User: The target is amidophosphoribosyltransferase from Bacillota.

Target sequence: MLKEWLLNLLYPPRCPGCGAAVSRHGQWCSSCFGAVWRPRRLARKRESRLAACYCLCDYRGPVRTMLQRLKYDGAVRYERAAEELLTQFPWPERLGHIDCVVPVPLAPEKERKRGFNQSEVLFRSWAEQRWPWKDGLQRVRSTQAQWHLDKADRADNVKRAFEVKGSFEVRGKHILLVDDIYTTGTTMEACAYALHKKGAASVTGFVVASGAL

Starting minibinder: MDLDEFLEALEEAREAYEEALRSGGKISAKEMTEEILKKIKFRNEAERRRFRRVLRRFLRGIEKR

Backbone model:
Amino acid sequence: MLKEWLLNLLYPPRCPGCGAAVSRHGQWCSSCFGAVWRPRRLARKRESRLAACYCLCDYRGPVRTMLQRLKYDGAVRYERAAEELLTQFPWPERLGHIDCVVPVPLAPEKERKRGFNQSEVLFRSWAEQRWPWKDGLQRVRSTQAQWHLDKADRADNVKRAFEVKGSFEVRGKHILLVDDIYTTGTTMEACAYALHKKGAASVTGFVVASGAL
Amino acid sequence: MDLDEFLEALEEAREAYEEALRSGGKISAKEMTEEILKKIKFRNEAERRRFRRVLRRFLRGIEKR
């Protein structure tokens, strides 16, 4: 209460998309919300390892702007902005059985440079209220792994881009896999491959934004 | 109503409202929401109220465009 009051005096709340004055930190103005908010199921790729993939927004102006700014500023306001979008639809009640939420990992070099994972900023606060948060995936470091792929193996390289951390027990679990943006689905599918290889019962994707249908 | 049915209903509502506005209709998001709710059979009032809230919010965003 007092902390929020002081923040409002020093940093008046602004819409994450356009900067217009709003009543609370993290609140989207009606125009920006209406321009982007479109909860939906994304079209399933042939032979997908995802049971489904859901999307919160169209990847358009206001949310694209927020996601670009998040890369340089992992501040609490973006956590609140994402939570505002997430809470307008009853995802927890509708997603079915989920045992835990797993973020798509950022490359170690990018995480060291930024100091945070965008997927964690966008989803963790909302997700932890409902399910265990498990940072259980990591990227395979190609230079340390000394991978040398010929032309025939390049198409399969993405499948081996991720691995489950040794401390994460996956077998029999229904996993909600979260990421900021879905473009081709290559990253989500590679993460799902790693999880299924370790015995996940199902993997459902969930992203903030996509341009896909 | 399961998640996929809920999301499909929202998408159908979006398409219908955008077409109504494109055709020169003056129906508000609130009025369109109530018309759409008449066409859907809900298991109980709690589910109807949740769908109304989501749909109203969604269509208002379209109205404001």
């Amino acid at each position: 209460m007092l902390k929020e009051w002081l923040l409002n005096l020093l940093y008046p709340p602004r819409c994450p998309g356009c900067g217009a004055a709003v009543s609370r930190h993290g609140q989207w103005c009606s125009s920006c919300f209406g321009a982007v908010w479109r909860p939906r199921r994304l079209a399933r790729k042939r032979e997908s390892r995802l049971a489904a993939c859901y999307c919160l927004c169209d990847y358009r102006g206001p949310v694209r702007t927020m996601l670009q700014r998040l890369k340089y500023d992992g501040a609490v306001r973006y956590e609140r902005a994402a939570e505002e979008l997430l809470t307008q639809f009853p995802w927890p009640e509708r997603l079915g059985h989920i045992d835990c939420v797993v973020p798509v990992p950022l490359a170690p070099e990018k995480e060291r440079k930024r100091g945070f994972n965008q997927s964690e900023v966008l989803f963790r606060s909302w997700a932890e209220q409902r399910w265990p948060w498990k940072d259980g995936l990591q990227r395979v470091r190609s230079t340390q792994a000394q991978w040398h792929l010929d032309k025939a193996d390049r198409a399969d390289n993405v499948k081996r881009a991720f691995e489950v951390k040794g401390s994460f027990e996956v077998r029999g679990k229904h996993i909600l896999l979260v990421d900021d943006i879905y473009t081709t689905g290559t990253t989500m599918e590679a993460c799902a491959y790693a999880l299924h290889k370790k015995g996940a019962a199902s993997v459902t994707g969930f992203v903030v934004a996509s341009g896909a249908l | 109503m399961d998640l996929d049915e809920f999301l499909e209903a929202l998408e159908e509502a979006r398409e219908a409202y955008e077409e109504a506005l494109r055709s020169g209709g003056k129906i508000s998001a609130k009025e369109m929401t109530e018309e759409i709710l008449k066409k859907i059979k809900f298991r109980n009032e709690a589910e109807r109220r949740r769908f109304r809230r989501v749909l109203r919010r969604f269509l208002r965003g379209i109205e404001k465009r």

All structures and binding outcomes here are computed predictions, not measurements.

The first step makes the substitutions F6Q, E11R and R50A. In the starting binder, F6 lies against the target's F89 and R94, E11 pairs with its R38, and R50 pairs with its E93 while sitting near R94. What happens?

Expert: The result is a predicted loss, and the binder cannot be placed reliably. Removing an aromatic contact and salt bridges could contribute, but the effects cannot be separated. The starting design remains the reference, which each step builds on and is compared with.

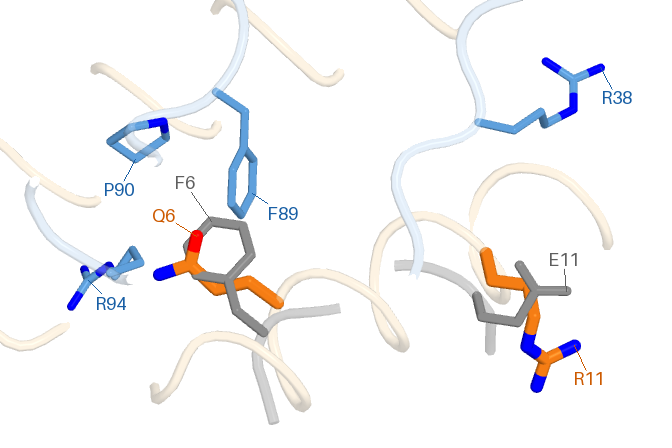
F6Q and E11R near target R38, F89 and R94, with old side chains gray, new ones orange and target residues blue. These views use one predicted model apiece and draw its polar contacts as dashes; the text goes by what most predictions agree on, which may be fewer bonds.

User: What about D4R? Binder D4 forms a salt bridge with target R41 and a hydrogen bond with target Y54.

Expert: A large loss is predicted, with no dependable bound arrangement. Reversing the charge probably turns attraction to R41 into repulsion.

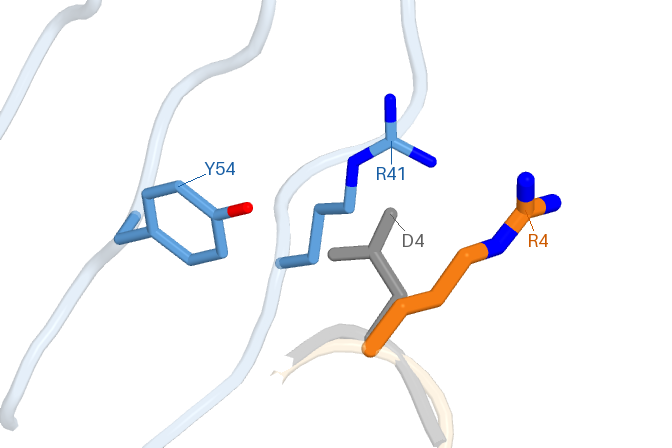
D4R beside target R41 and Y54.

User: Binder V54 rests on the target's W37 and F89. How does V54T fare?

Expert: Predicted binding is essentially unchanged, so the reference stays. Threonine keeps the W37 contact and hydrogen-bonds to target Q88. Its valine-like size and branching likely let it fill the same space.

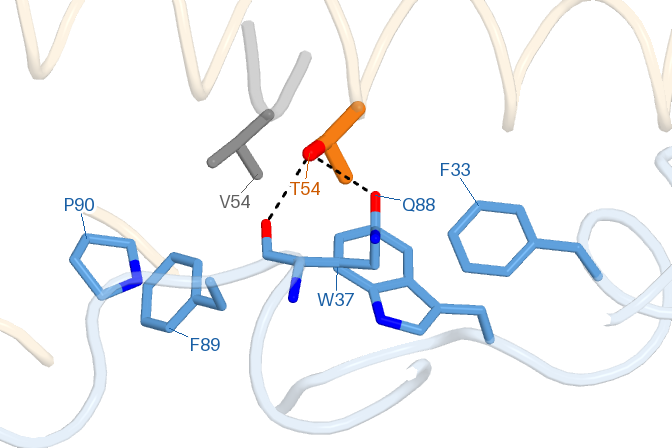
V54T with target W37, Q88 and F89.

User: And L3G? Binder L3 nestles among the target's Y54, F89, W91, R94 and L95.

Expert: That brings a large predicted loss, and the complex becomes uncertain. Glycine has no side chain, so it presumably leaves this mostly hydrophobic pocket empty and may loosen the first helix.

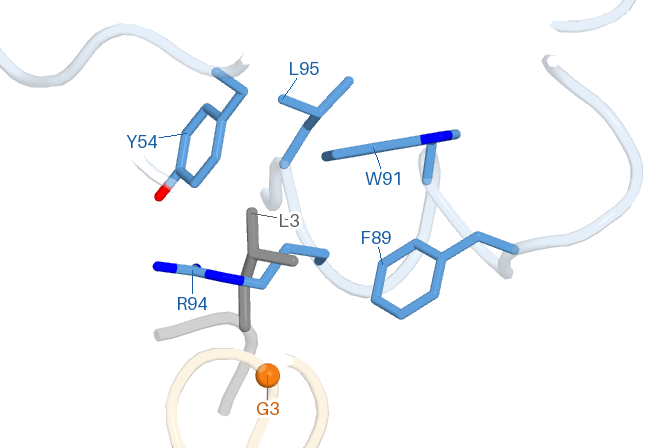
L3G among target Y54, F89, W91, R94 and L95.

User: The next step combines F6L, L10V, R60E and R65N. Binder F6 touches target F89 and R94, L10 touches F89, R60 has no lasting partner, and R65 hydrogen-bonds to the backbone of target G34.

Expert: Together they give a predicted gain and become the reference. L6 meets target F89, P90 and R94, V10 touches target P39, and N65 hydrogen-bonds to target S31, including its backbone. E60 remains without a partner, while binder F51 picks up F89. The smaller hydrophobic side chains may let the helices settle better, though no single substitution can be credited.

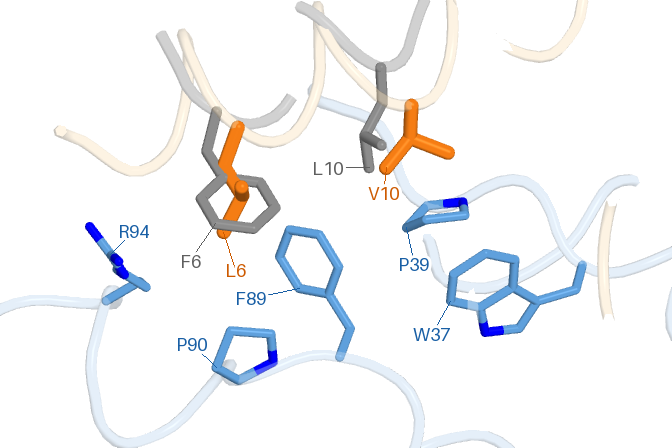
F6L and L10V with target P39, F89, P90 and R94.

User: Binder V54 now sits against the target's W37 and Q88. What does V54Y do?

Expert: It causes a large predicted loss. The tyrosine keeps both neighbors, hydrogen-bonds to W37 and reaches target P90, so its contacts alone do not explain this. Binder L6 leaves P90 and binder F58 leaves target G34, suggesting that the bulky ring disturbs the surrounding fit.

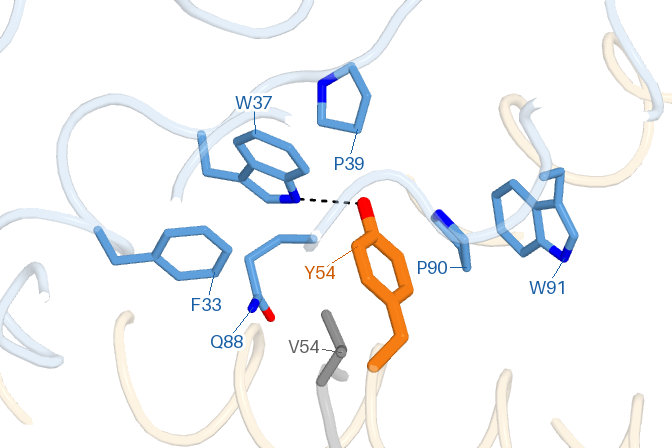
V54Y beside target W37, Q88 and P90.

User: Consider L7I, R50G and N65D. Binder L7 contacts the target's P39, R40, Y54, F89 and W91, R50 pairs with its E93, and N65 bonds to its S31.

Expert: The combination is a predicted loss. I7 keeps P39, R40 and Y54 but misses F89 and W91. G50 only grazes target P90, and D65 loses the hydrogen bonds to S31. Altered branching, a more flexible helix and the missing polar bonds are all plausible causes.

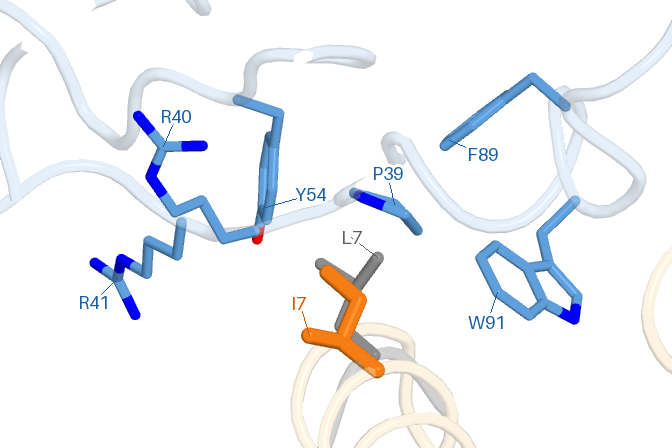
L7I with target P39, R40, Y54, F89 and W91.

User: What follows from L6I, K41D and V54N? Binder L6 touches target F89, P90 and R94, K41 just brushes R94, and V54 meets target W37 and Q88.

Expert: A large predicted loss follows, without a trustworthy model of the complex. Asparagine may suit the surface of W37 poorly, but the other substitutions could be responsible too.

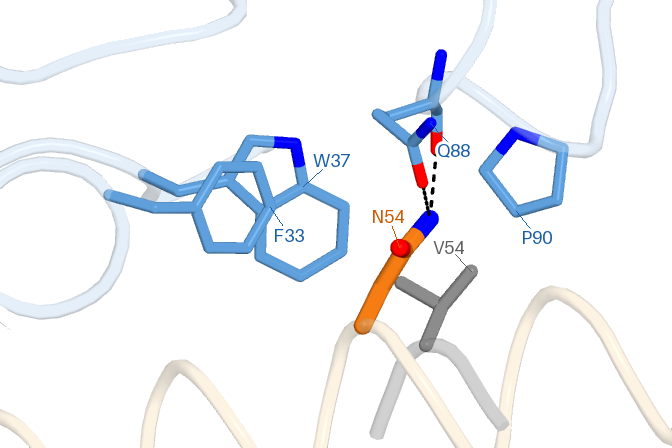
V54N near target F33, W37, Q88 and P90.

User: How about L7N alone, replacing the leucine that lies against the target's P39, R40, Y54, F89 and W91?

Expert: The predicted loss is large, and the binder's placement is unresolved. A polar amide likely pays to shed water here without replacing leucine's hydrophobic packing.

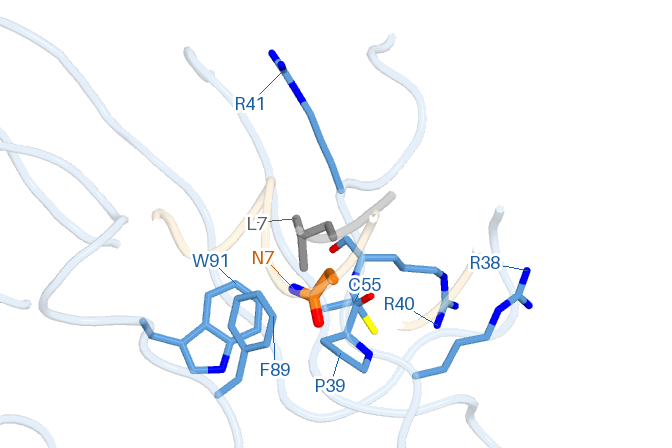
L7N, laid onto the earlier design's pose, near target P39, R40, F89 and W91.

User: Binder R50 forms a salt bridge with target E93. What is the effect of R50S?

Expert: The prediction is about level, and the reference keeps R50. Serine makes no persistent contact with the target, which suggests that this bridge is dispensable. Exposed charge pairs often add little because water competes for them.

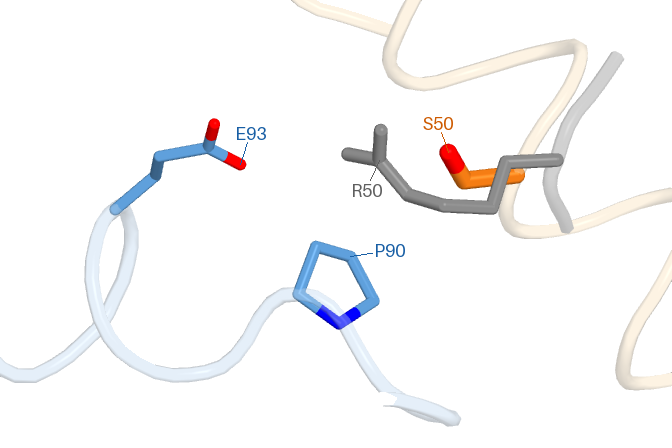
R50S with target P90 and E93.

User: And L6A, where the leucine touches the target's F89, P90 and R94?

Expert: No appreciable change is predicted, so L6 stays. A6 contacts target W91 instead, as do binder V10 and E47, while binder L7 and F51 leave F89. This target loop seems able to repack around a smaller side chain.

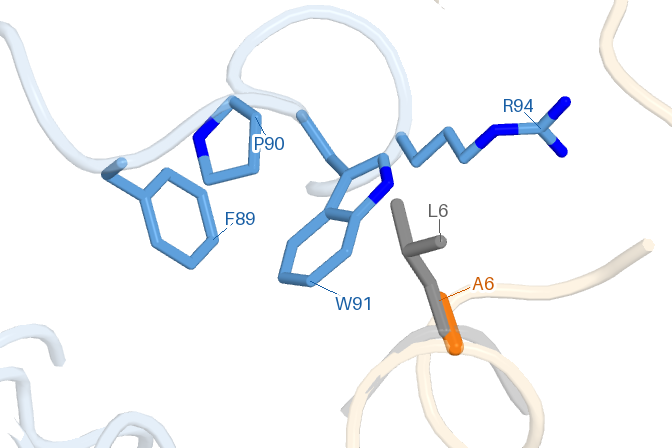
L6A beside target F89, P90, W91 and R94.

User: Take L3K, R43I, F51Y and G61S. Binder L3 fills the pocket around target Y54 and W91, R43 touches target E93 and bonds to its backbone, F51 meets target F89, and G61 skims target S30, S31 and G34.

Expert: This step produces a large predicted loss, with no convincing docked position. Burying a charge in the L3 pocket is a likely cause, consistent with L3G, although lysine is not tested alone.

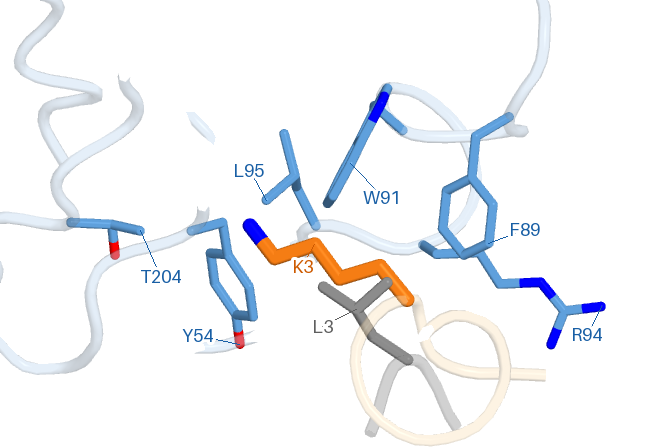
L3K, laid onto the earlier design's pose, among target Y54, F89, W91, R94 and L95.

User: What about D4L, L6Q and R57W? Binder D4 pairs with target R41, and L6 touches target F89, P90 and R94. Binder R57 rests on the target's F33, pairs with its E84, and hydrogen-bonds to its Q88 and W28 backbone.

Expert: They add up to a large predicted loss. L4 touches R41 without a salt bridge, Q6 keeps only F89, and W57 lies against target C29, S30 and F33. Binder L3 also loses target L95. Given D4R, the missing acid is a reasonable suspect, though not the only one.

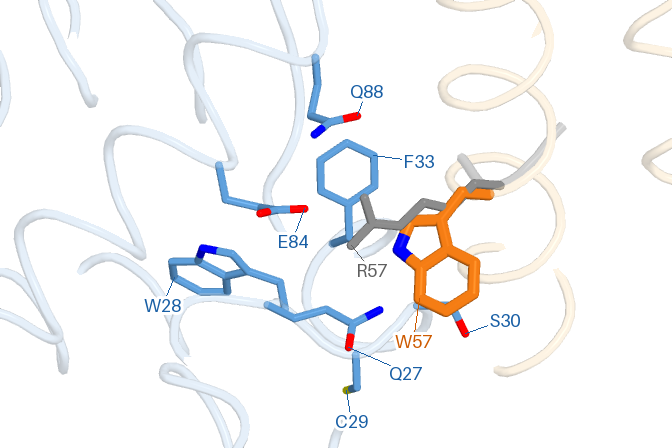
R57W with target W28, C29, S30, F33, E84 and Q88.

User: Binder R43 lies against target E93 and hydrogen-bonds to its backbone. How does R43E turn out?

Expert: It earns a predicted gain and is carried into the reference. E43 only brushes target R94, and binder L6 loses its contact with that arginine, so the contacts offer little explanation. A negative charge near R94 may simply be more favorable than a positive one.

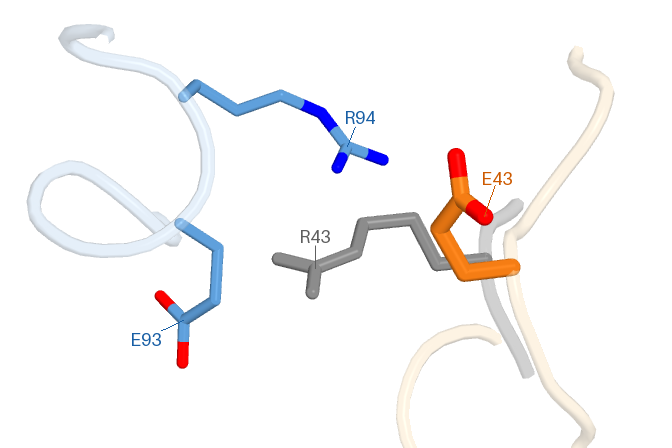
R43E near target E93 and R94.

User: Suppose L6F, E43R and N65R restore those starting residues. Binder L6 currently touches target F89 and P90, E43 grazes target R94, and N65 bonds to target S31.

Expert: The prediction is a large loss. F6 contacts F89 and R94, R43 puts a positive charge close to R94, and R65 merely skims target S31, G34 and A35. Repulsion would fit the R43E result, and the lost S31 bonds may add to it.

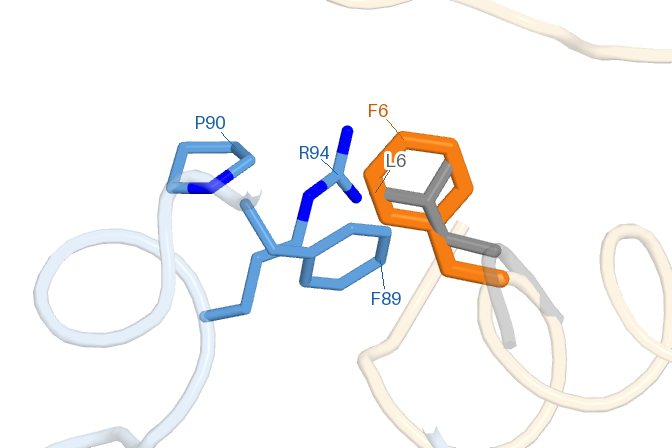
L6F beside target F89, P90 and R94.

User: What comes of L3W, E18D, R57V and F58T? Binder L3 occupies the pocket by target Y54 and W91, and E18 lightly touches target R38. Binder R57 engages target W28, F33, E84 and Q88, while F58 covers target F33, G34, W37 and R38.

Expert: A large loss is predicted, and no reliable complex emerges. Tryptophan may overfill the pocket while threonine leaves the surface under F58 uncovered, but their shares are unknown.

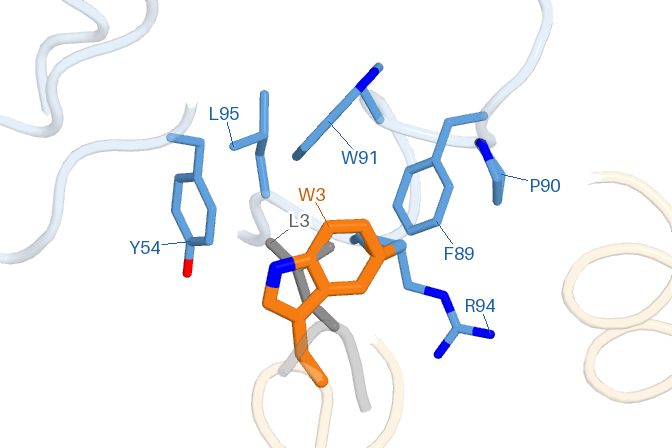
L3W among target Y54, F89, W91, R94 and L95.

User: And D2Q, R49E and R57M? Binder D2 and R49 have no regular target partners, whereas R57 rests on the target's F33 and makes polar bonds to its W28, E84 and Q88.

Expert: This is a predicted gain, and it becomes the reference. M57 lies against target S30, F33 and Q88 without arginine's polar bonds, while Q2 and E49 stay unengaged. Binder L6 and V10 gain target W91 as binder L6 and L7 leave target F89. A flexible nonpolar chain may suit F33, but the repacking or charge changes could matter as much.

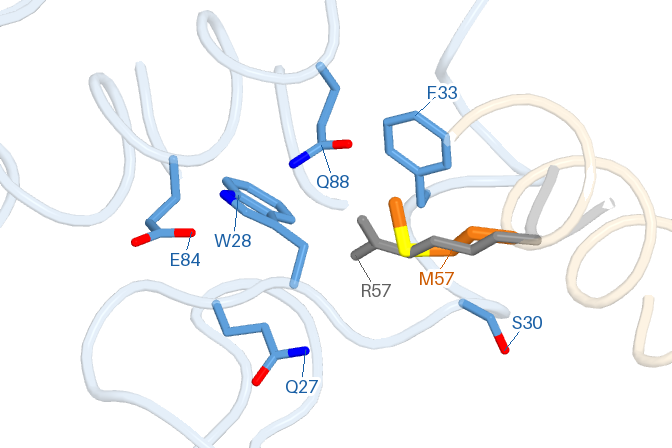
R57M with target W28, S30, F33, E84 and Q88.

User: Which design comes out best overall, and what does this target want?

Expert: The best is that reference, a large predicted gain over the start. It carries D2Q, F6L, L10V, R43E, R49E, R57M, R60E and R65N.

Final sequence: MQLDELLEAVEEAREAYEEALRSGGKISAKEMTEEILKKIKFENEAERERFRRVLRMFLEGIEKN

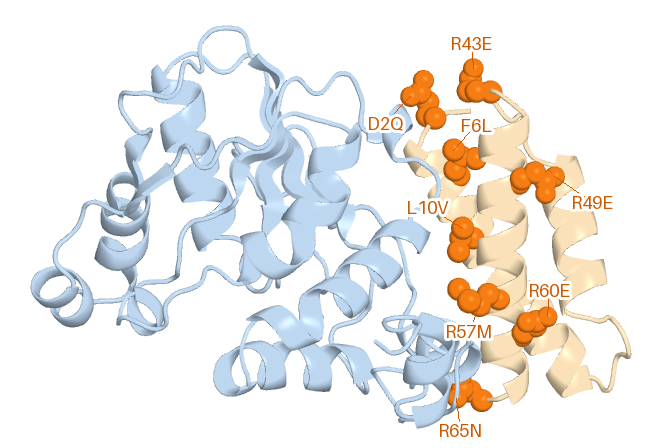
The final complex, with the target pale blue, the binder pale orange and side chains that differ from the start as orange spheres.

The predictions favor leucines at binder positions 3 and 7, the first in the pocket of target Y54, F89, W91, R94 and L95, the second against target P39, R40, Y54 and W91. Between them, they favor aspartate at position 4, facing target R41. Glycine at 3, arginine at 4 and asparagine at 7 are each enough for a large predicted loss.

On the binder's third helix, position 54 prefers a compact valine or threonine against target W37, and tyrosine is best avoided. Binder M57 and F58 cover the surface around target F33, and N65 hydrogen-bonds to target S31, though support for these residues, and for V10, comes only from combined substitutions.

At binder position 43, glutamate is favored over arginine, and it forms a salt bridge with target R94 in the final model. Positions 6 and 50 appear more forgiving, accepting alanine and serine respectively with little predicted change.